# Reshaping a minibinder for TmoT, side chain by side chain

TmoT is a response regulator protein from Hyphomicrobiales, and the sequence used here may cover just one domain. The binding site combines a helix with neighboring loops.

Target sequence: MSEEKSAIAIVDDDDLVRRALCRLVVSLSYRALAFASGEAFLEAIDRDAPLCALVDLHMPDMNGLEVLAALRAHHTSLPAVIITGSDDERMRERCLNAGASAFLKKPLSREAVSAVIEGLR

Starting minibinder, 80 residues: MSKKLKKELEKLFEEKLKKVKELLEKHDLDEEEFDDQLAYYISDLKYEAREVGLSKKEAKKFAAESRKKYKKVYKEHKKQ

Predicted starting complex, target first:
């Protein structure tokens, strides 16, 4: 009966990665809300109600850690999942201490993304 | 470009090539699915190239050249 799918925000400055993430999220039966920068995402945060945001760690200008800090300053309950290609456990700890709800290492599988989203619900 | 830097870039390329081959061995991906997964590896490779000293322009070029080579690996795999 519900025609509206829940939305997942995607924040990544790389056009190809953003496209790939959108396709992945749609394949899991969610709507994708794509943003090319942390700034664009934060400007839209009060207008949309996504279940969570998938945020690339390494972006120019405003990186993923800065996005996490901005979300904390907004006092939002929006879960943020940090995505990175790094195997660095220290970076994982930094992201979680900064308020990330989860941490995903690239490359992303449907199963890994689905499990994280389900774990946040 | 120095011989040391070229060697580092070769190592980065080979590390990702190994991951690309593992991906192809474990999954039966069509071209679009492969391109989506490859986007993650190329984005990562570009970042790593900057870490070893390439400029933004150089890293973009290196990543684009590597992408072409990994796509050839995919095409050869699908012919088998």
């Amino acid at each position: 009966m519900s025609e509206e799918k829940s939305a997942i925000a995607i924040v990544d400055d790389d056009d190809l990665v953003r496209r790939a993430l959108c396709r992945l999220v749609v394949s899991l039966s969610y709507r994708a809300l794509a943003f090319a920068s942390g700034e664009a995402f934060l400007e839209a945060i009060d207008r949309d109600a996504p279940l969570c945001a998938l945020v690339d760690l390494h972006m120019p200008d405003m990186n993923g850690l800065e996005v996490l800090a901005a979300l904390r300053a907004h006092h939002t309950s929006l879960p943020a999942v940090i995505i990175t290609g790094s195997d660095d456990e220290r970076m994982r700890e930094r992201c979680l201490n900064a308020g990330a709800s989860a941490f995903l290492k690239k490359p992303l599988s449907r199963e890994a993304v689905s499990a994280v989203i389900e774990g946040l619900r | 470009m120095s011989k040391k830097l070229k060697k580092e870039l070769e190592k980065l390329f080979e590390e990702k090539l190994k991951k690309v081959k593992e991906l192809l061995e474990k999954h039966d991906l069509d071209e679009e699915e492969f391109d989506d997964q490859l986007a993650y590896y190329i984005s990562d490779l570009k970042y790593e190239a900057r870490e070893v000293g390439l400029s933004k322009k150089e890293a973009k070029k290196f990543a684009a050249e590597s992408r072409k080579k990994y796509k050839k690996v995919y095409k050869e795999h699908k012919k088998q």

The binder's second helix lies across a hydrophobic patch formed by TmoT's Leu16, Val17, Ala20, Leu21, Pro107 and Leu108, bordered by the charged Asp14, Arg23 and Lys106. Both the structures and the binding changes described here are computed, not measured in a lab.

Each step alters the best binder so far, called the parent. Substitutions sit in the binder's second helix unless noted.

## Step 1: p.Ala39Met

Binder Ala39 nestles against target Leu16 and Val17. Swapping it for methionine brings a large predicted loss. The variant has no reliable placement on TmoT, perhaps because methionine, although hydrophobic, needs too much room.

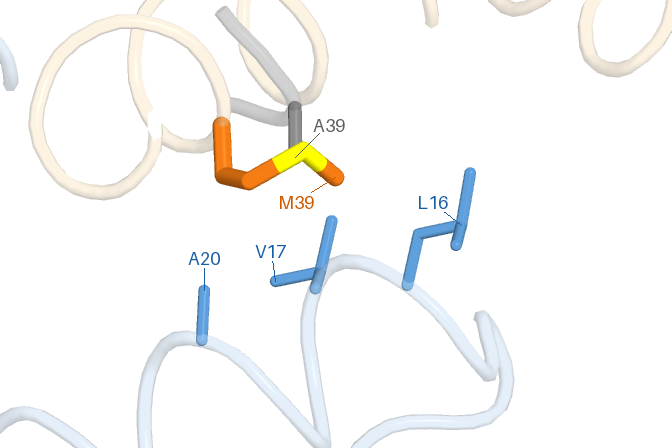
The p.Ala39Met substitution, with the old side chain gray, the new one orange, and target Leu16, Val17 and Ala20 blue. Each close-up shows one of several predicted models, with close polar atoms joined by dashes; some don't hold up in repeat predictions, and the text doesn't count them.

## Step 2: p.Gln37Val/p.Lys46Trp

Binder Gln37 grazes target Pro107 and Leu108, while Lys46 forms a salt bridge with target Asp14. The pair ranks far worse, and its binding geometry is uncertain. Tryptophan cannot replace lysine's charge, but either substitution could be responsible.

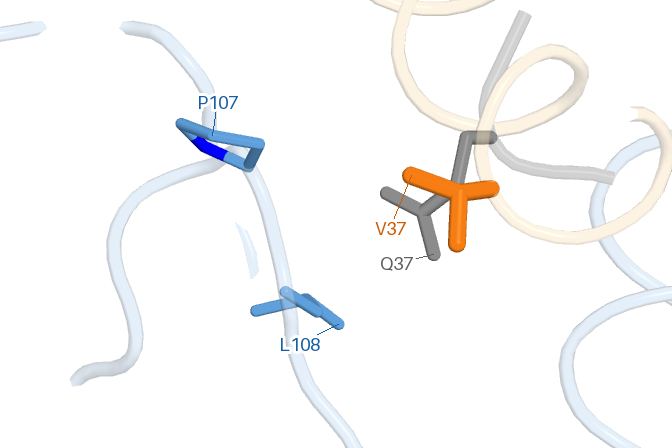
The p.Gln37Val substitution beside target Pro107 and Leu108.

## Step 3: p.Glu32Ser

Binder Glu32 rests against target Arg23 and pairs with its charge. Serine is predicted to be neutral, so the parent stays. Ser32 makes no lasting target contact, which suggests that this salt bridge adds little overall.

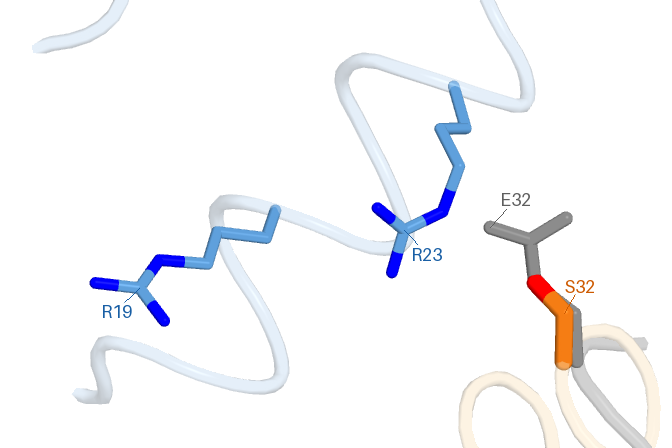
The p.Glu32Ser substitution with target Arg19 and Arg23.

## Step 4: p.Gln37Ile/p.Tyr40Phe

Binder Gln37 skims the target, whereas Tyr40 lies against TmoT's Val17, Leu21, Lys106, Pro107 and Leu108. These substitutions are expected to reduce affinity. No dependable complex emerges. Both remove hydrogen-bonding groups, which may matter even beside a hydrophobic patch.

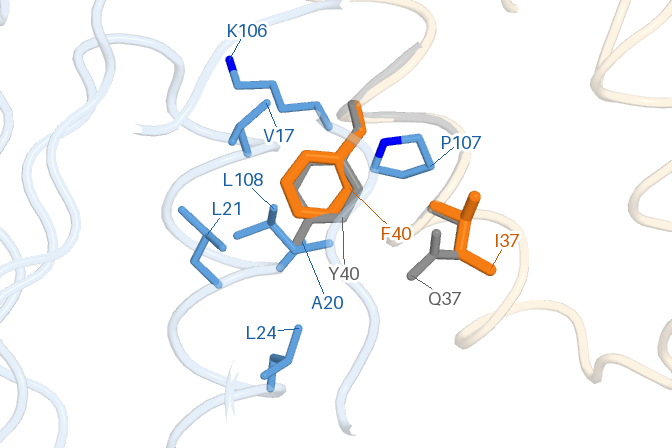
A view of p.Gln37Ile/p.Tyr40Phe with target Val17, Leu21, Pro107 and Leu108.

## Step 5: p.Asp36Asn/p.Tyr41Phe/p.Asp44Val/p.Lys46Arg

Binder Asp36 touches target Ala20 and forms a salt bridge with Arg23. Binder Tyr41, Asp44 and Lys46 meet target Pro107, Gly85 and Asp14, respectively. The combination is predicted to be strongly deleterious, leaving the interface unresolved. Neutralizing Asp36 is one possible cause among several.

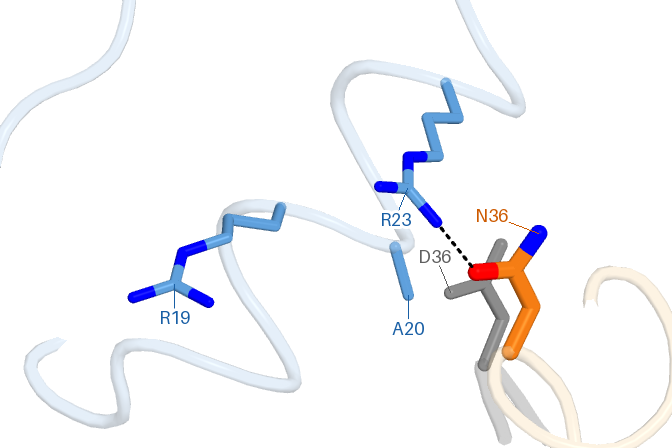
The p.Asp36Asn substitution near target Arg19, Ala20 and Arg23.

## Step 6: p.Tyr47Pro

Binder Tyr47 leans on target His58. With proline there, the design ranks worse and cannot be placed with confidence. Proline lacks the backbone hydrogen that helices rely on, so distortion may matter more than the missing ring.

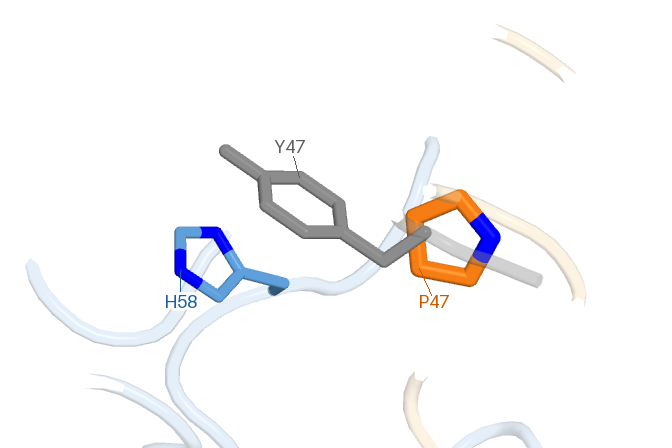
The p.Tyr47Pro substitution beside target His58.

## Step 7: p.Tyr40Asn/p.Ser43Tyr

Binder Tyr40 spans the hydrophobic patch, and Ser43 brushes target Asp14, Val17 and Lys106. Changing both is predicted to be very harmful. The new contacts are uncertain: asparagine may be too short, tyrosine too bulky, or both.

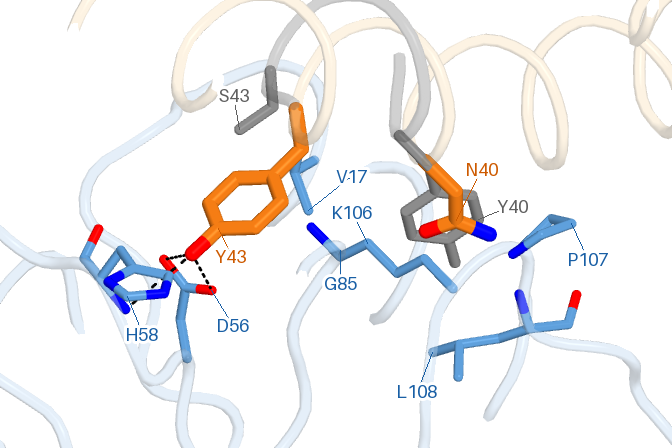
A view of p.Tyr40Asn/p.Ser43Tyr with target Val17, His58, Lys106 and Leu108.

## Step 8: p.Asp36Tyr/p.Ala39Met/p.Ser43Arg/p.Asp44Arg

Binder Asp36 and Ala39 face the target helix, Ser43 lightly meets target Lys106, and Asp44 touches target Gly85. This set ranks far worse and yields no trustworthy arrangement. Every side chain grows, so crowding is plausible, and Met39 was already unfavorable alone.

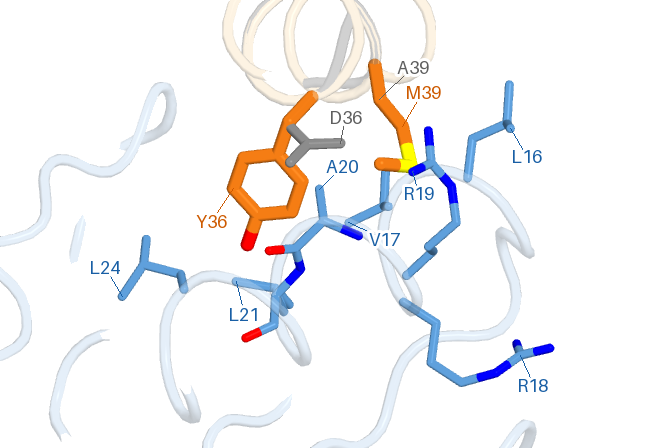
A view of p.Asp36Tyr/p.Ala39Met, overlaid on the parent's pose, with target Leu16, Val17, Arg19 and Ala20.

## Step 9: p.Asp36Glu

Binder Asp36 sits against target Ala20 while pairing with Arg23. Glutamate keeps the charge and is expected to reduce affinity sharply. Its contacts cannot be assigned, but sensitivity to one extra methylene suggests that length matters here.

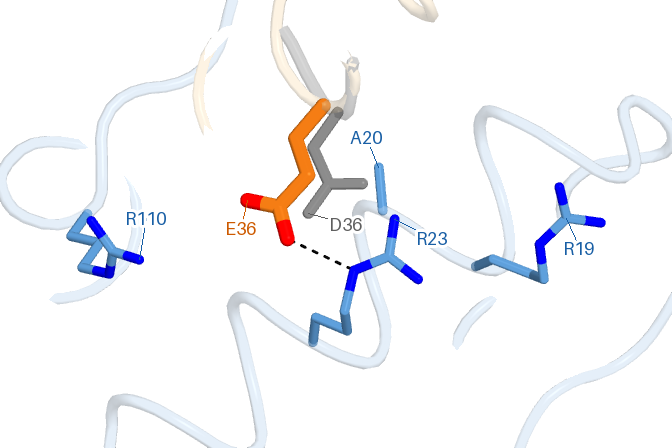
The p.Asp36Glu substitution with target Arg19, Ala20, Arg23 and Arg110.

## Step 10: p.Arg67Tyr

Arg67, in the binder's third helix, only just reaches target Leu16. Tyrosine gives a predicted loss and an uncertain complex. So faint an original contact does not explain the result.

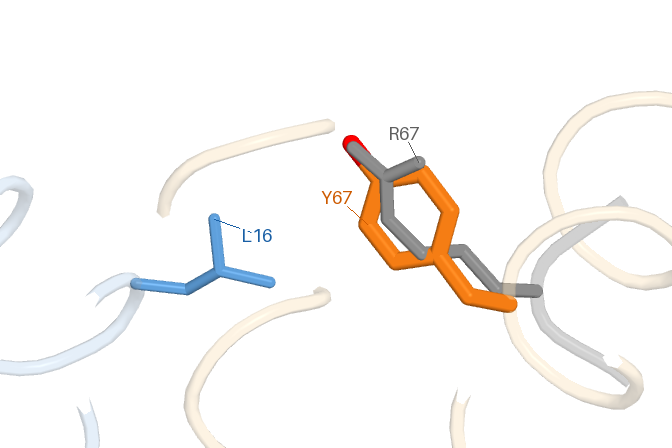
The p.Arg67Tyr substitution near target Leu16.

## Step 11: p.Glu32Tyr/p.Asp36Pro/p.Ala39Thr/p.Tyr40Leu

Binder Glu32 and Asp36 both pair with target Arg23, while Ala39 and Tyr40 cover the hydrophobic patch. Replacing all four is predicted to be highly deleterious. No clear binding mode remains. Removing both acids and putting proline in a helix are plausible, inseparable causes.

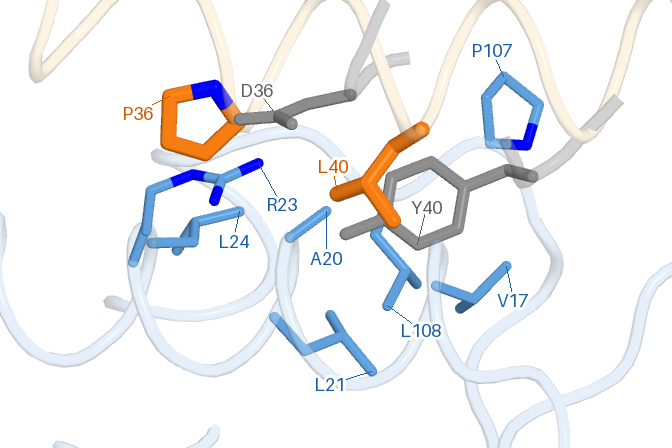
A view of p.Asp36Pro/p.Tyr40Leu with target Val17, Ala20, Arg23 and Leu108.

## Step 12: p.Lys46His

Binder Lys46 offers its positive charge to target Asp14. Histidine is predicted to be harmful, and the binder's placement becomes doubtful. Being shorter and mostly uncharged, histidine is probably a poorer partner for aspartate.

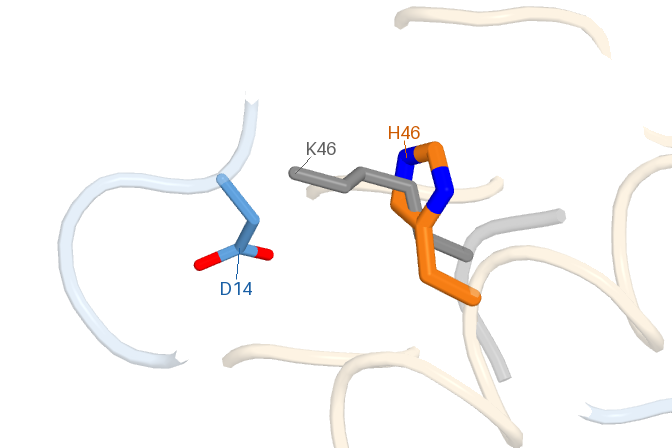
The p.Lys46His substitution beside target Asp14.

## Step 13: p.Ala39Leu/p.Lys46Gln

Binder Ala39 touches target Leu16 and Val17, and Lys46 pairs with target Asp14. The result is a large predicted loss without a well-defined interface. Added bulk and lost charge could each contribute.

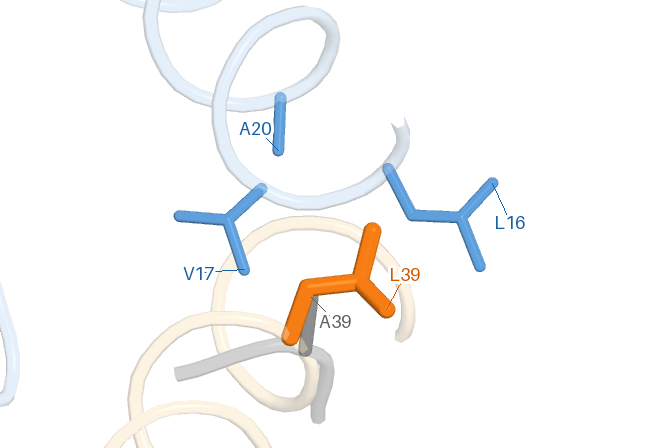
The p.Ala39Leu substitution with target Leu16, Val17 and Ala20.

## Step 14: p.Glu32Gln

Binder Glu32, a salt-bridge partner of target Arg23, becomes its uncharged amide counterpart. This is expected to enhance affinity, and the variant becomes the parent. Gln32 still rests against Arg23, without the salt bridge. Glutamine may preserve packing that serine lacks while avoiding repulsion from nearby binder acids.

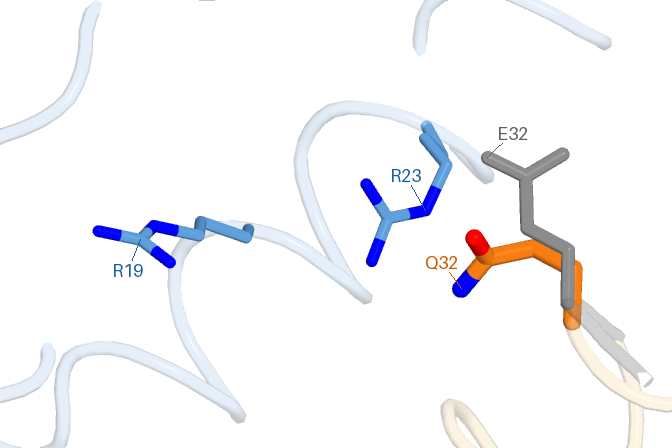
The p.Glu32Gln substitution with target Arg19 and Arg23.

## Step 15: p.Tyr40Gln/p.Tyr41Arg

In this parent, binder Tyr40 contacts target Val17, Ala20, Leu21 and Lys106 through Leu108, while Tyr41 touches target Pro107. The pair is predicted to be beneficial and is carried forward.

Gln40 sits against target Leu21, Pro107 and Leu108 and hydrogen-bonds to Leu108's backbone. Arg41 retains the Pro107 contact. Elsewhere, binder Ser43 settles against target Lys106, and binder Asp44 hydrogen-bonds to target Thr84 but approaches the like-charged target Asp56. Binder Gln37 loses its hydrogen bond to Leu108's backbone, and Lys46 loses its salt bridge.

Glutamine's backbone bond may outweigh tyrosine's broader packing, though neither substitution was tested alone.

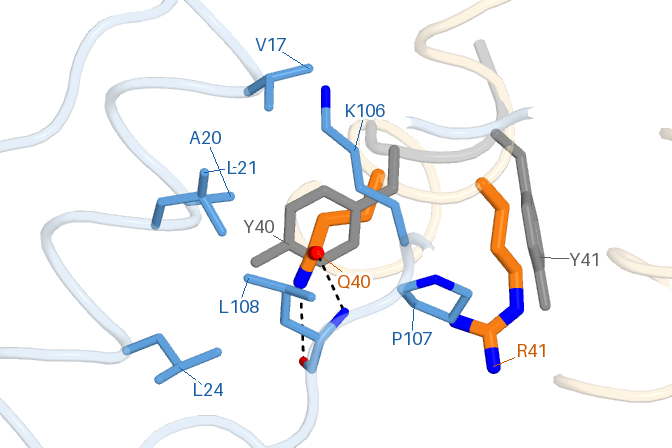
A view of p.Tyr40Gln/p.Tyr41Arg with target Val17, Leu21, Pro107 and Leu108.

## Step 16: p.Gln32Leu/p.Lys56Tyr

Binder Gln32 lies against target Arg23, while Lys56, in the binder's third helix, has no consistent target partner. The variant ranks far worse and lacks a reliable placement. Leucine may suit arginine's polar surroundings poorly, or Tyr56 may disturb the binder itself.

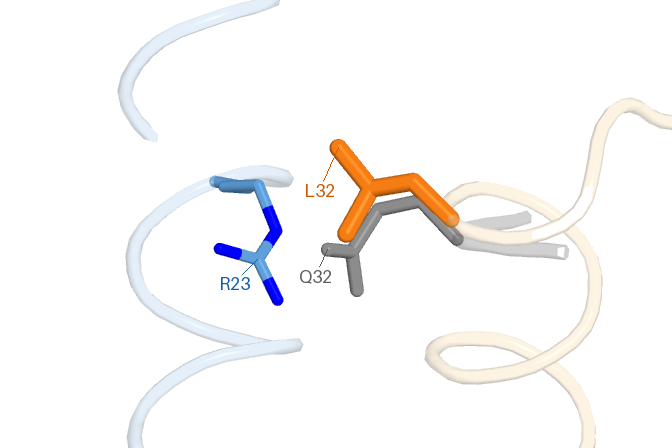
The p.Gln32Leu substitution beside target Arg23.

## Step 17: p.Lys16Tyr/p.Asp44Asn/p.Tyr47Asn/p.Lys68Ala

Binder Asp44 hydrogen-bonds to target Thr84 and the backbone of Gly85 and Ser86, close to target Asp56. Binder Tyr47 touches target His58. Lys16 and Lys68, in the binder's first and third helices, make no persistent target contact. Together, the substitutions bring a predicted gain and are kept.

Asn44 now hydrogen-bonds to the backbone of target Lys106, while the other three new residues have no stable target partner. Binder Lys46 regains its salt bridge with target Asp14, and binder Gln40 and Ser43 lose their packing against target Leu21 and Lys106, respectively. Relief of repulsion from Asp56 is a plausible explanation, but Asn44's share is not isolated.

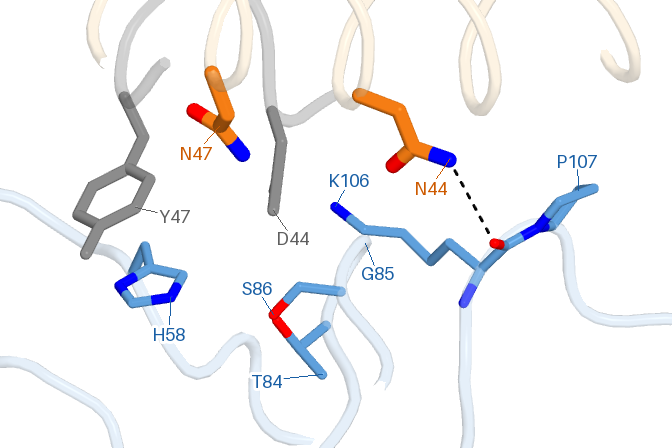
A view of p.Asp44Asn/p.Tyr47Asn with target His58, Thr84, Gly85, Ser86 and Lys106.

## The resulting design

The best design comes from step 17 and ranks far better than the start, with a confidently predicted interface. It carries p.Lys16Tyr/p.Glu32Gln/p.Tyr40Gln/p.Tyr41Arg/p.Asp44Asn/p.Tyr47Asn/p.Lys68Ala.

Final sequence: MSKKLKKELEKLFEEYLKKVKELLEKHDLDEQEFDDQLAQRISNLKNEAREVGLSKKEAKKFAAESRAKYKKVYKEHKKQ

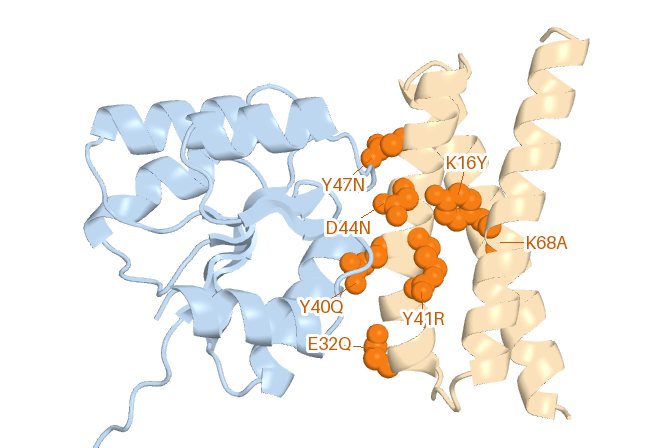
The final complex, with TmoT pale blue, the binder pale orange, and side chains that differ from the start as orange spheres.

## What TmoT wants from a binder

Along the target helix, the predictions favor a close fit: small Ala39 against target Leu16 and Val17, short, acidic Asp36 against target Ala20 and Arg23, and neutral, polar Gln32 beside that same arginine. Binder Arg67 adds packing against target Leu16.

Toward the loops, they favor polar side chains. Binder Gln40 and Asn44 hydrogen-bond to the backbone of target Leu108 and Lys106, respectively, and Arg41 rests on target Pro107, although all three arrived in combinations. Binder Ser43 also hydrogen-bonds to target Lys106. Lysine is favored at binder position 46, opposite target Asp14, even though one improved design lacks that salt bridge.

The predictions argue against extra bulk at binder position 39, a longer acid at 36, histidine at 46, tyrosine at 67 and proline in the binding helix. Despite TmoT's hydrophobic patch, side chains of suitable length and hydrogen-bonding ability appear to serve better than added hydrophobic bulk at the interface.